# Fitting an antibody to 5-formyltetrahydrofolate cyclo-ligase

How does an antibody grip a surface that is mostly nonpolar but dotted with acids? This site on an alphaproteobacterial 5-formyltetrahydrofolate cyclo-ligase offers helices rich in alanine, proline and leucine, with glutamate and aspartate close by. A binder has to cover the hydrocarbon without burying charges that lack a partner.

Target: MTEAIAPSAEKTQMRAAARRKRRDAALAHGPAAALALAGLAGALGLAQGSVVAGYWPLEGEIDPLPLMEALASRGHVLALPAVTETGGILEFRRWAPGDALESGPHGTSHPADAPPVTPGALLVPLLAFDRRGFRLGYGGGYYDRTLGGLRRGGALVAVGLAFAAQEVETVPTDSWDIPLDLIATEQGVIVTAGK

Starting antibody Fv: VH: QVQLQESGPGLVKPSQTLSLTCTVSGGSISSRYSLWSWIRQPPGKGLEWIGVILPNGVTFYSPSLKSRVSISWDTSKNQFSLKLSSVTPADTAVYYCARYELDPNSPEKYYWGQGTMVTVSS VL: QSALTQPPSVSGTPGQSVTISCAGANNNVGIIWYLSWYQQLPGTAPKLMIYKVKKRPSGIPDRFSGSKSGNTASLTISGLQAEDEADYYCASFVRSFKWVFGTGTKLTVL

Modelled complex:
């Protein structure tokens, strides 16, 4: 019998520091960063009319909603994630601004009564990122499992959304971690070095 | 300095569309850091945000007004406009246009027009 | 209803300090981040007094100060003067650039 592997103290400390950095950036210029992101809709290189899954922002996350509205006005169909009960994989439900939302796990919100969709692009929240495109997530693994599943089903563009201050030199990685294709911040779009 | 001036009719009949224009001087309406908003204040009451237009043309509206409101701009005239359809006497207010400057590398700036009174009455 | 609640009125005498509170709802944690304070004299447009909770624009006297504790922001006016008699509004941006105004406070200088 083997003991369960405890979380690395390094990752735990890195998450705490990353949360503080993100919160500080959000307090300093959160609205300005959201406005700058909205201006990047045309720079993400997304296939015309593709389904874009965003997220409903939690405290401290860079607000994706102005960017999502800009993508919708360019002809994209929007979706939001919902946690399914069957394994911690995100299901994406079609959503338009103004559609009703329900409360979900961990303070999240998702569309109340909407058909599921398969996204061609995914906007991903994160605590920290590096130039290779690896991200430090919240520890639940939802986006890693979801990215793995979606990429097996077809082409996907994964875009991390972050404040520029969330960049670190190196994110600790495992063999199963899936890098992002792009990082978008208030300072512009970063094409990840892992490509 | 940036200056904002509201213009439009002071009297509008119920069920008609209220149409106001904000003329911007001393700066460009197409600045990538500026939010352009309409706010109103019914007589003797508090301030109520109506909506905003972003530099890329995206709009956000107050949920209570969303079905009746549109905000648009004409960059050639350095103007942005408010239309509020199907007005009732409850829409009687002073209407302000405003600019909120969100440059992450500069102090934030706020600009308000002087306001224009609009009465909705038969 | 407004997500930012202010007392309807406060009063003070010349030379006193007064404080006006602005309380956000418990579920609007981010609403205080970009909180500003406006002074409105009768018949005029609102004037920005404080932005980003505690910063003063150029030309605003240092007797106007802002602070926050938890989900409540405060405007403090020290050395109260007769010309400070006005309506005061807090305001903040929330998701999707909604500009939320507080319920307003009438300051009376006795």
């Amino acid at each position: 019998m083997t003991e369960a592997i405890a979380p690395s103290a390094e990752k735990t400390q890195m998450r705490a520091a990353a949360r503080r950095k993100r919160r500080d950036a959000a307090l300093a210029h959160g609205p300005a960063a959201a406005l700058a992101l909205a201006g990047l809709a045309g720079a993400l290189g997304l296939a015309q009319g593709s389904v874009v899954a965003g997220y409903w922002p939690l405290e401290g996350e860079i607000d994706p909603l102005p960017l999502m509205e800009a993508l919708a006005s360019r002809g994209h169909v929007l979706a939001l994630p919902a946690v399914t009960e069957t394994g911690g994989i995100l299901e994406f439900r079609r959503w338009a601004p103004g559609d009703a939302l329900e409360s979900g796990p961990h303070g999240t919100s998702h569309p109340a009564d909407a058909p599921p969709v398969t996204p061609g692009a995914l906007l991903v929240p994160l605590l920290a990122f590096d130039r290779r495109g690896f991200r430090l997530g919240y520890g639940g693994g939802y986006y890693d499992r979801t990215l793995g599943g979606l990429r097996r089903g077809g082409a996907l563009v994964a875009v991390g959304l972050a404040f520029a201050a969330q960049e670190v030199e190196t994110v600790p990685t495992d063999s199963w971690d899936i890098p992002l294709d792009l990082i978008a911040t208030e300072q512009g779009v970063i094409v990840t070095a892992g490509k | 300095q940036v200056q904002l001036q509201e213009s439009g009719p002071g009297l509008v009949k119920p069920s008609q569309t209220l149409s106001l224009t904000c003329t911007v001087s001393g700066g460009s309406i197409s600045s990538r850091y500026s939010l352009w908003s309409w706010i109103r204040q019914p007589p003797g009451k508090g301030l109520e945000w109506i909506g905003v237009i972003l530099p890329n043309g995206v709009t956000f509206y107050s949920p209570s007004l969303k079905s009746r409101v549109s905000i648009s701009w004409d960059t050639s005239k350095n103007q942005f406009s408010l239309k509020l359809s199907s007005v009732t006497p409850a829409d009687t207010a002073v209407y302000y246009c405003a600019r909120y400057e969100l440059d992450p590398n500069s102090p934030e700036k706020y600009y308000w027009g002087q306001g224009t009174m609009v009465t909705v009455s038969s | 209803q407004s997500a930012l609640t202010q007392p309807p009125s406060v009063s003070g005498t010349p030379g006193q300090s007064v404080t006006i509170s602005c309380a956000g709802a418990n579920n609007n944690v981010g609403i205080i981040w970009y909180l500003s304070w406006y002074q409105q004299l009768p018949g005029t447009a609102p004037k920005l007094m404080i932005y980003k909770v505690k910063k003063r624009p150029s030309g605003i006297p240092d007797r106007f100060s802002g602070s926050k504790s938890g989900n409540t922001a405060s405007l403090t006016i020290s050395g109260l003067q007769a010309e400070d008699e006005a309506d005061y509004y807090c305001a903040s941006f929330v998701r999707s650039f909604k500009w939320v105004f507080g319920t307003g406070t009438k300051l009376t200088v006795l």

Heavy-chain residues carry H:, light-chain residues carry L:, and target residues have no prefix. Numbering is sequential along each chain. Nothing here is measured: the complexes are predicted, and effects on binding are inferred from how their interfaces score.

## CDR-H2, CDR-H3 and the light-chain loops

Q: What does H:V58L + L:Y34H + L:R95T do to the starting design?

A: It is predicted to improve binding, and becomes the best design so far. In CDR-H2, H:L58 keeps valine's contact with A70 but leaves E69. L:H34 gives up tyrosine's contact with P31, and in CDR-L3, L:T95 stays on L65 but leaves P57. The pose shifts, bringing L:I31 onto P57 and D63 and L:W33 onto G30, while H:N56 loses its hydrogen bond to the A38 backbone. The gain may come from this reseating rather than any one side chain.

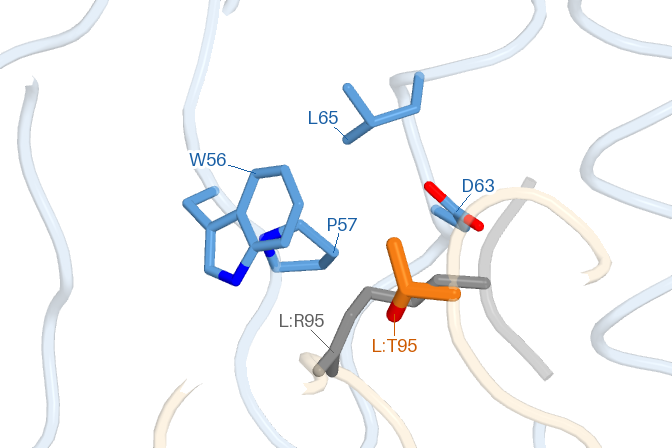
L:R95T near W56, P57, D63 and L65, with the old side chain gray, the new one orange and target residues blue. Here and below, any dashes link polar atoms that lie close in one sampled model; the text counts only contacts that most of the models share.

Q: How does H:T59I + H:L102F + L:S96T compare?

A: It is far inferior by the score, with no reliable placement on the target. Beforehand, H:T59 makes no lasting contact, L:S96 grazes D63 and L65, and H:L102 in CDR-H3 rests on P31. Phenylalanine may fit there less well than leucine, but the three mutations cannot be separated.

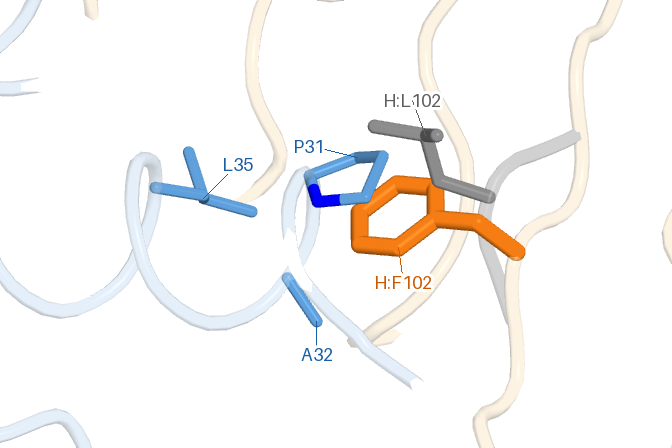
H:L102F beside P31, A32 and L35.

Q: What about H:R32W + L:I32Y + L:F97M?

A: This is predicted to impair binding severely, and the pose becomes uncertain. H:R32 only brushes L35 and L:I32 has no steady contact, whereas L:F97 lies against P31, A34, L35 and P66. Replacing that flat ring with flexible methionine plausibly loosens the patch, though the new aromatics could also interfere.

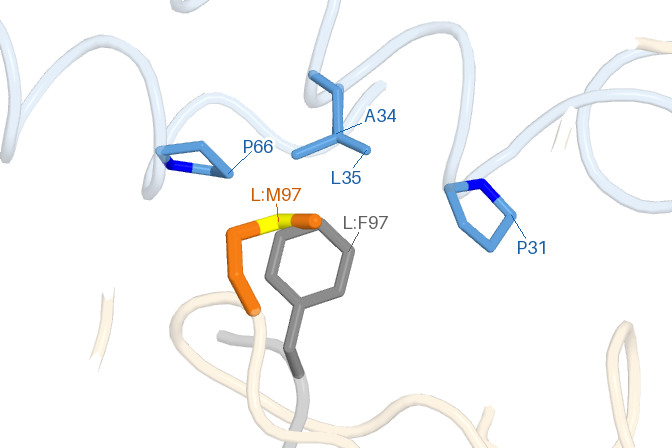
L:F97M among P31, A34, L35 and P66.

Q: What follows from H:T59V + L:N27E + L:S96R?

A: The score drops steeply, and no dependable complex emerges. Neither H:T59 nor L:N27 normally holds the target, and L:S96 sits at the edge of D63 and L65. Arginine could in principle pair with D63, but may be too long for the space.

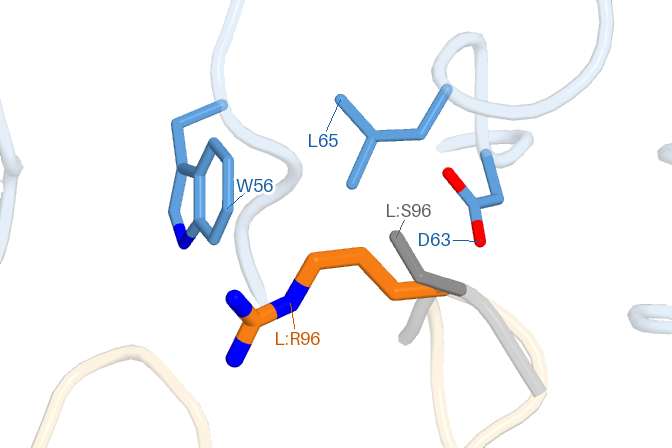
L:S96R near W56, D63 and L65.

Q: How does H:F60I + H:L102R + L:K52R fare?

A: It is greatly inferior by the score, and its placement is unclear. The mutant removes the H:F60 ring from P66 and E69 and puts a charge where H:L102 meets nonpolar P31. Either seems more disruptive than L:K52R, which preserves the charge of a residue skimming L27 and A28.

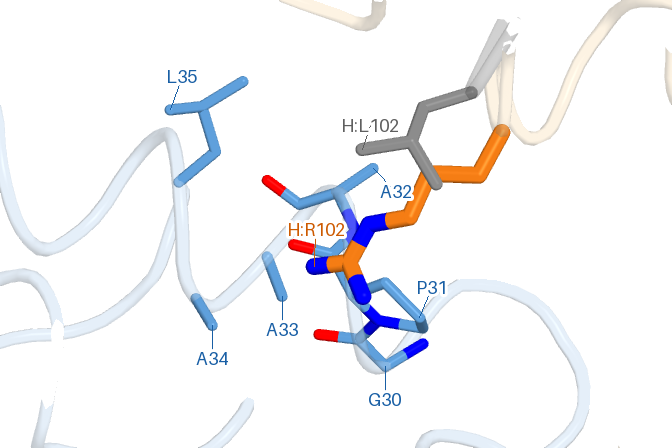
H:L102R laid onto the earlier design's pose, beside the target stretch from G30 to L35.

## CDR-H2 and the light-chain aromatics

Q: What is the effect of H:R32E + H:N56L?

A: The pair is predicted to improve binding, and both mutations carry forward. H:N56, which now only grazes L35 and A38, becomes a leucine that packs against A38. With the asparagine's hydrogen bond already gone, a nonpolar side chain probably suits this helix face better. Position H:32 brushes L35 before and after, so contacts do not reveal what its charge reversal contributes.

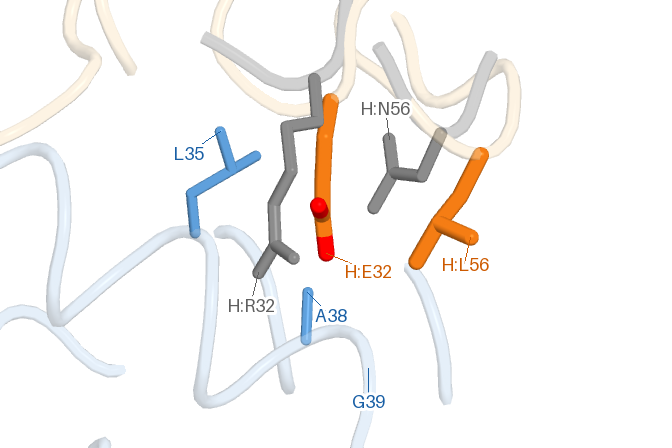
H:N56L and H:R32E with L35, A38 and G39.

Q: What happens with H:P104L + L:W33L + L:F97L?

A: Predicted binding is badly impaired, with no trustworthy pose. L:W33, a framework residue next to CDR-L1, covers G30, P31 and D63, while L:F97 spans P31, A34, L35 and P66. Leucine is still hydrophobic but offers less surface than either ring. H:P104 has no steady contact, though it may help shape CDR-H3.

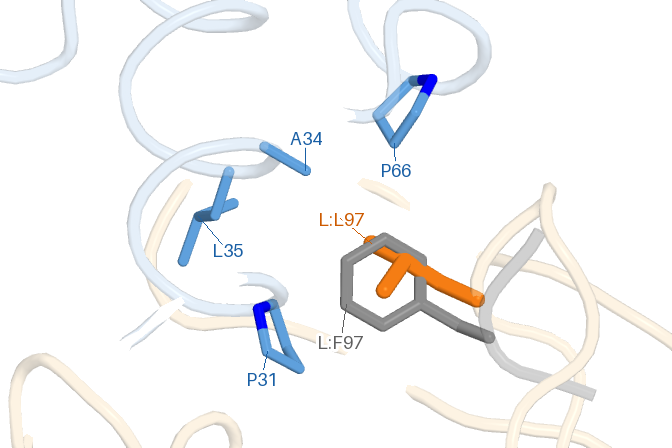
L:F97L against P31, A34, L35 and P66.

Q: And H:N105S + L:W33L?

A: This mutant is far inferior by the score and also lacks a convincing pose. H:N105 makes no lasting contact, so losing the tryptophan from G30, P31 and D63 is the likelier cause. Keeping L:F97 is not enough to compensate.

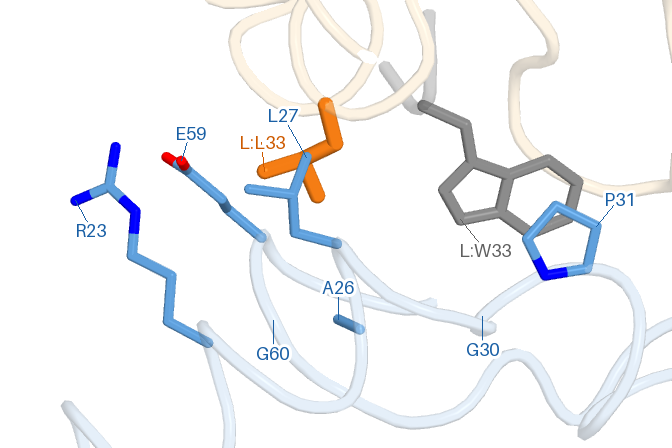
L:W33L with R23, A26, L27, G30, P31, E59 and G60.

Q: Where does H:L58Y + H:F60Y lead?

A: It is predicted to impair binding heavily, and the binder cannot be placed with confidence. In the best design so far, H:L58 lies on P66, E69 and A70, and H:F60 on L65, P66 and E69. Two tyrosines add bulk and hydroxyl groups, which may crowd this helix or be buried without partners.

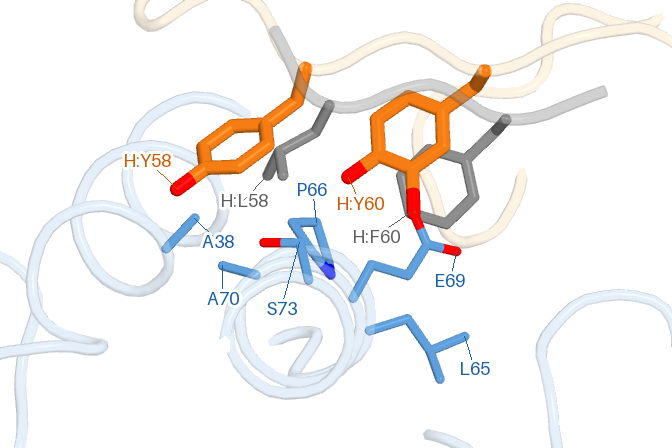
H:L58Y and H:F60Y near A38, L65, P66, E69, A70 and S73.

## CDR-H1 and CDR-L3

Q: What comes of H:Y33L + L:F93Y?

A: The result is much inferior by the score. Position H:33 in CDR-H1 has no steady contact in either form. L:F93 packs on P31, but tyrosine there does not, perhaps because its hydroxyl displaces the ring. L:H34 picks up P31, yet H:L56 leaves A38, H:L58 leaves E69 and L:I31 leaves D63.

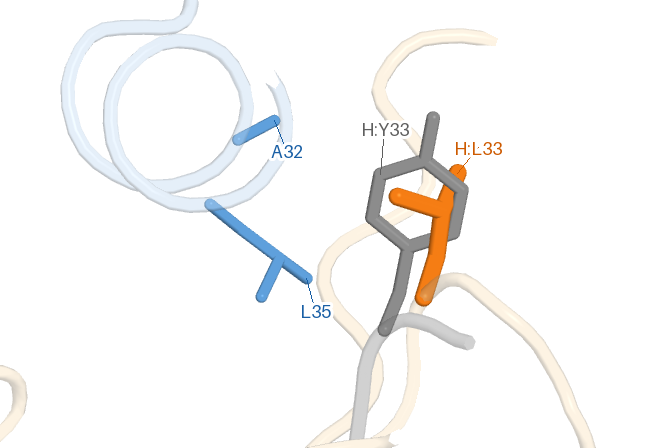
H:Y33L near A32 and L35.

Q: How does H:Y33L + H:L54T + L:S96T turn out?

A: It is superior by the score and becomes the best design so far. L:S96 has been hydrogen-bonding to D63 through a backbone atom; threonine, with its extra methyl group, instead packs on L65 and P66. The smaller H:T54 keeps L35 but releases P66, so the two mutations may complement each other. H:L102 gains A32, while contacts of H:L58 with E69 and L:T95 with W56 disappear, as does a hydrogen bond from L:N28 to S109.

H:L33 still makes no steady contact. Both H:Y33L and L:S96T also occur in poorly scoring mutants, so their companions matter, and L:F93Y becomes the likelier culprit in the preceding mutant.

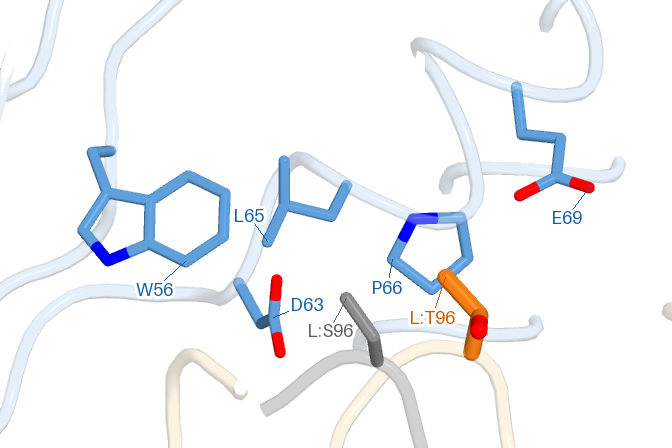
L:S96T with W56, D63, L65, P66 and E69.

## CDR-L1 and the patch around P31

Q: What does L:N27Q + L:N28L change?

A: It is predicted to impair binding sharply. Position L:27 has no steady contact either way, and L:L28 loses asparagine's faint touch on W56 and L101. Such small contact changes do not explain so large a drop; the asparagines may support the shape of CDR-L1.

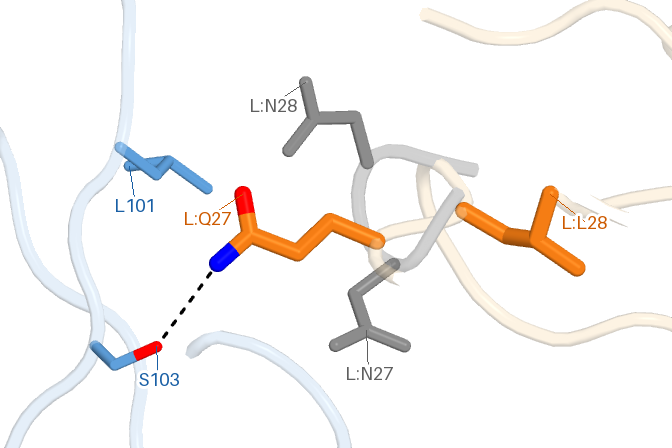
L:N28L and L:N27Q near L101 and S103, with the old binder laid onto the new pose.

Q: How does H:L102F + H:P104L + L:F97L perform?

A: By the score it is far inferior, and no reliable pose is found. H:L102 now covers P31, A32 and L35, sharing P31 and L35 with L:F97, while H:P104 remains out of steady contact. Swapping leucine and phenylalanine preserves the overall chemistry of this patch, which suggests that shape matters too.

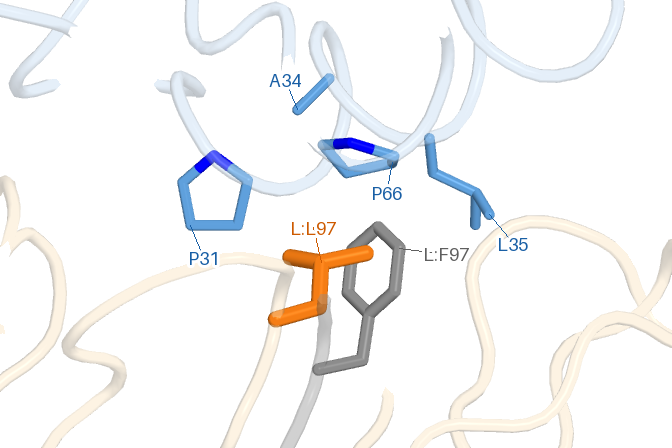
L:F97L beside P31, A34, L35 and P66.

Q: What about H:L56P + L:N28I?

A: Predicted binding is strongly impaired, and the placement becomes doubtful. Proline removes the leucine resting on L35 and constrains the CDR-H2 backbone. Isoleucine replaces an asparagine that only skims W56 and L101, but could disturb CDR-L1. Either may be responsible.

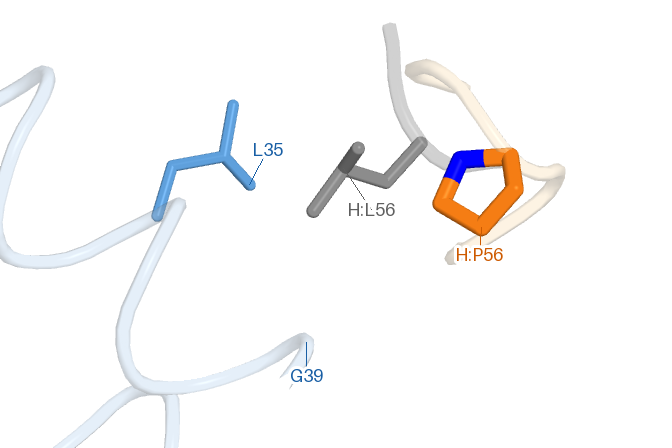
H:L56P near L35 and G39.

Q: What results from H:L102F + L:N28G + L:W33L?

A: The mutant is inferior by a wide margin in the score. H:F102 keeps P31 and A32 but loses L35. L:L33 meets E59 instead of tryptophan's P31, A34 and D63, and L:G28 grazes E59 rather than W56 and L101. As the pose shifts, L:I31 leaves P57 and D63, and L:T95 loses its hydrogen bond to D63. The tryptophan may help keep the light chain seated.

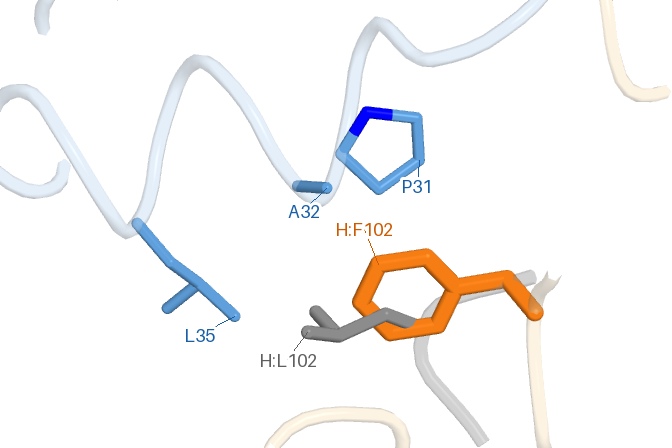
H:L102F with P31, A32 and L35.

## The whole interface

The best design overall is the one produced by H:Y33L + H:L54T + L:S96T, which also retains H:R32E + H:N56L + H:V58L + L:Y34H + L:R95T. Its interface is confidently modelled, and it is far superior to the start by the score.

Final design: VH: QVQLQESGPGLVKPSQTLSLTCTVSGGSISSELSLWSWIRQPPGKGLEWIGVITPLGLTFYSPSLKSRVSISWDTSKNQFSLKLSSVTPADTAVYYCARYELDPNSPEKYYWGQGTMVTVSS VL: QSALTQPPSVSGTPGQSVTISCAGANNNVGIIWHLSWYQQLPGTAPKLMIYKVKKRPSGIPDRFSGSKSGNTASLTISGLQAEDEADYYCASFVTTFKWVFGTGTKLTVL

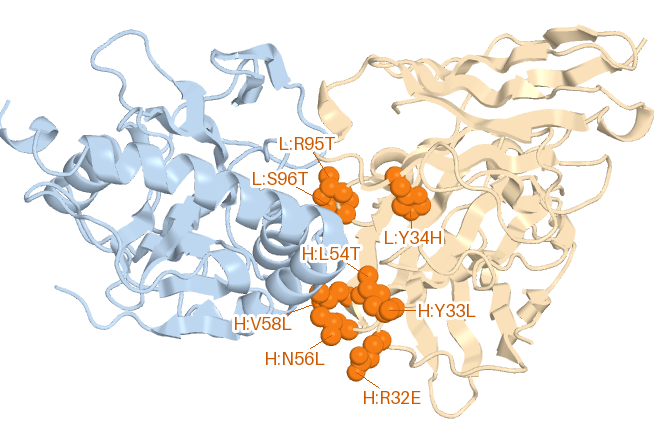
The final complex, with the target pale blue, the binder pale orange and side chains that differ from the start as orange spheres.

The predictions favor closely fitted nonpolar cover for the helix bearing P31 and L35. L:F97 bridges it to P66, L:W33 spans P31, A34 and D63, and H:L102 covers P31, A32 and L35. H:T54, H:P55 and H:L56 gather on L35, with H:L58 on A38.

Around L65 and P66, they favor compact threonines at L:95 and L:96 and phenylalanine at H:60, with L:I31 on P57 and D63 nearby. The acids take polar partners: L:T95 hydrogen-bonds to D63, and framework H:K66 forms a salt bridge with E69.

The predictions disfavor smaller or more flexible replacements for L:W33 and L:F97, bulk or charge at H:102, tyrosines at H:58, H:60 and L:93, and replacing L:N28 despite its scant contacts. Each warning rests on combined mutations, so it marks a position to treat carefully rather than an isolated effect.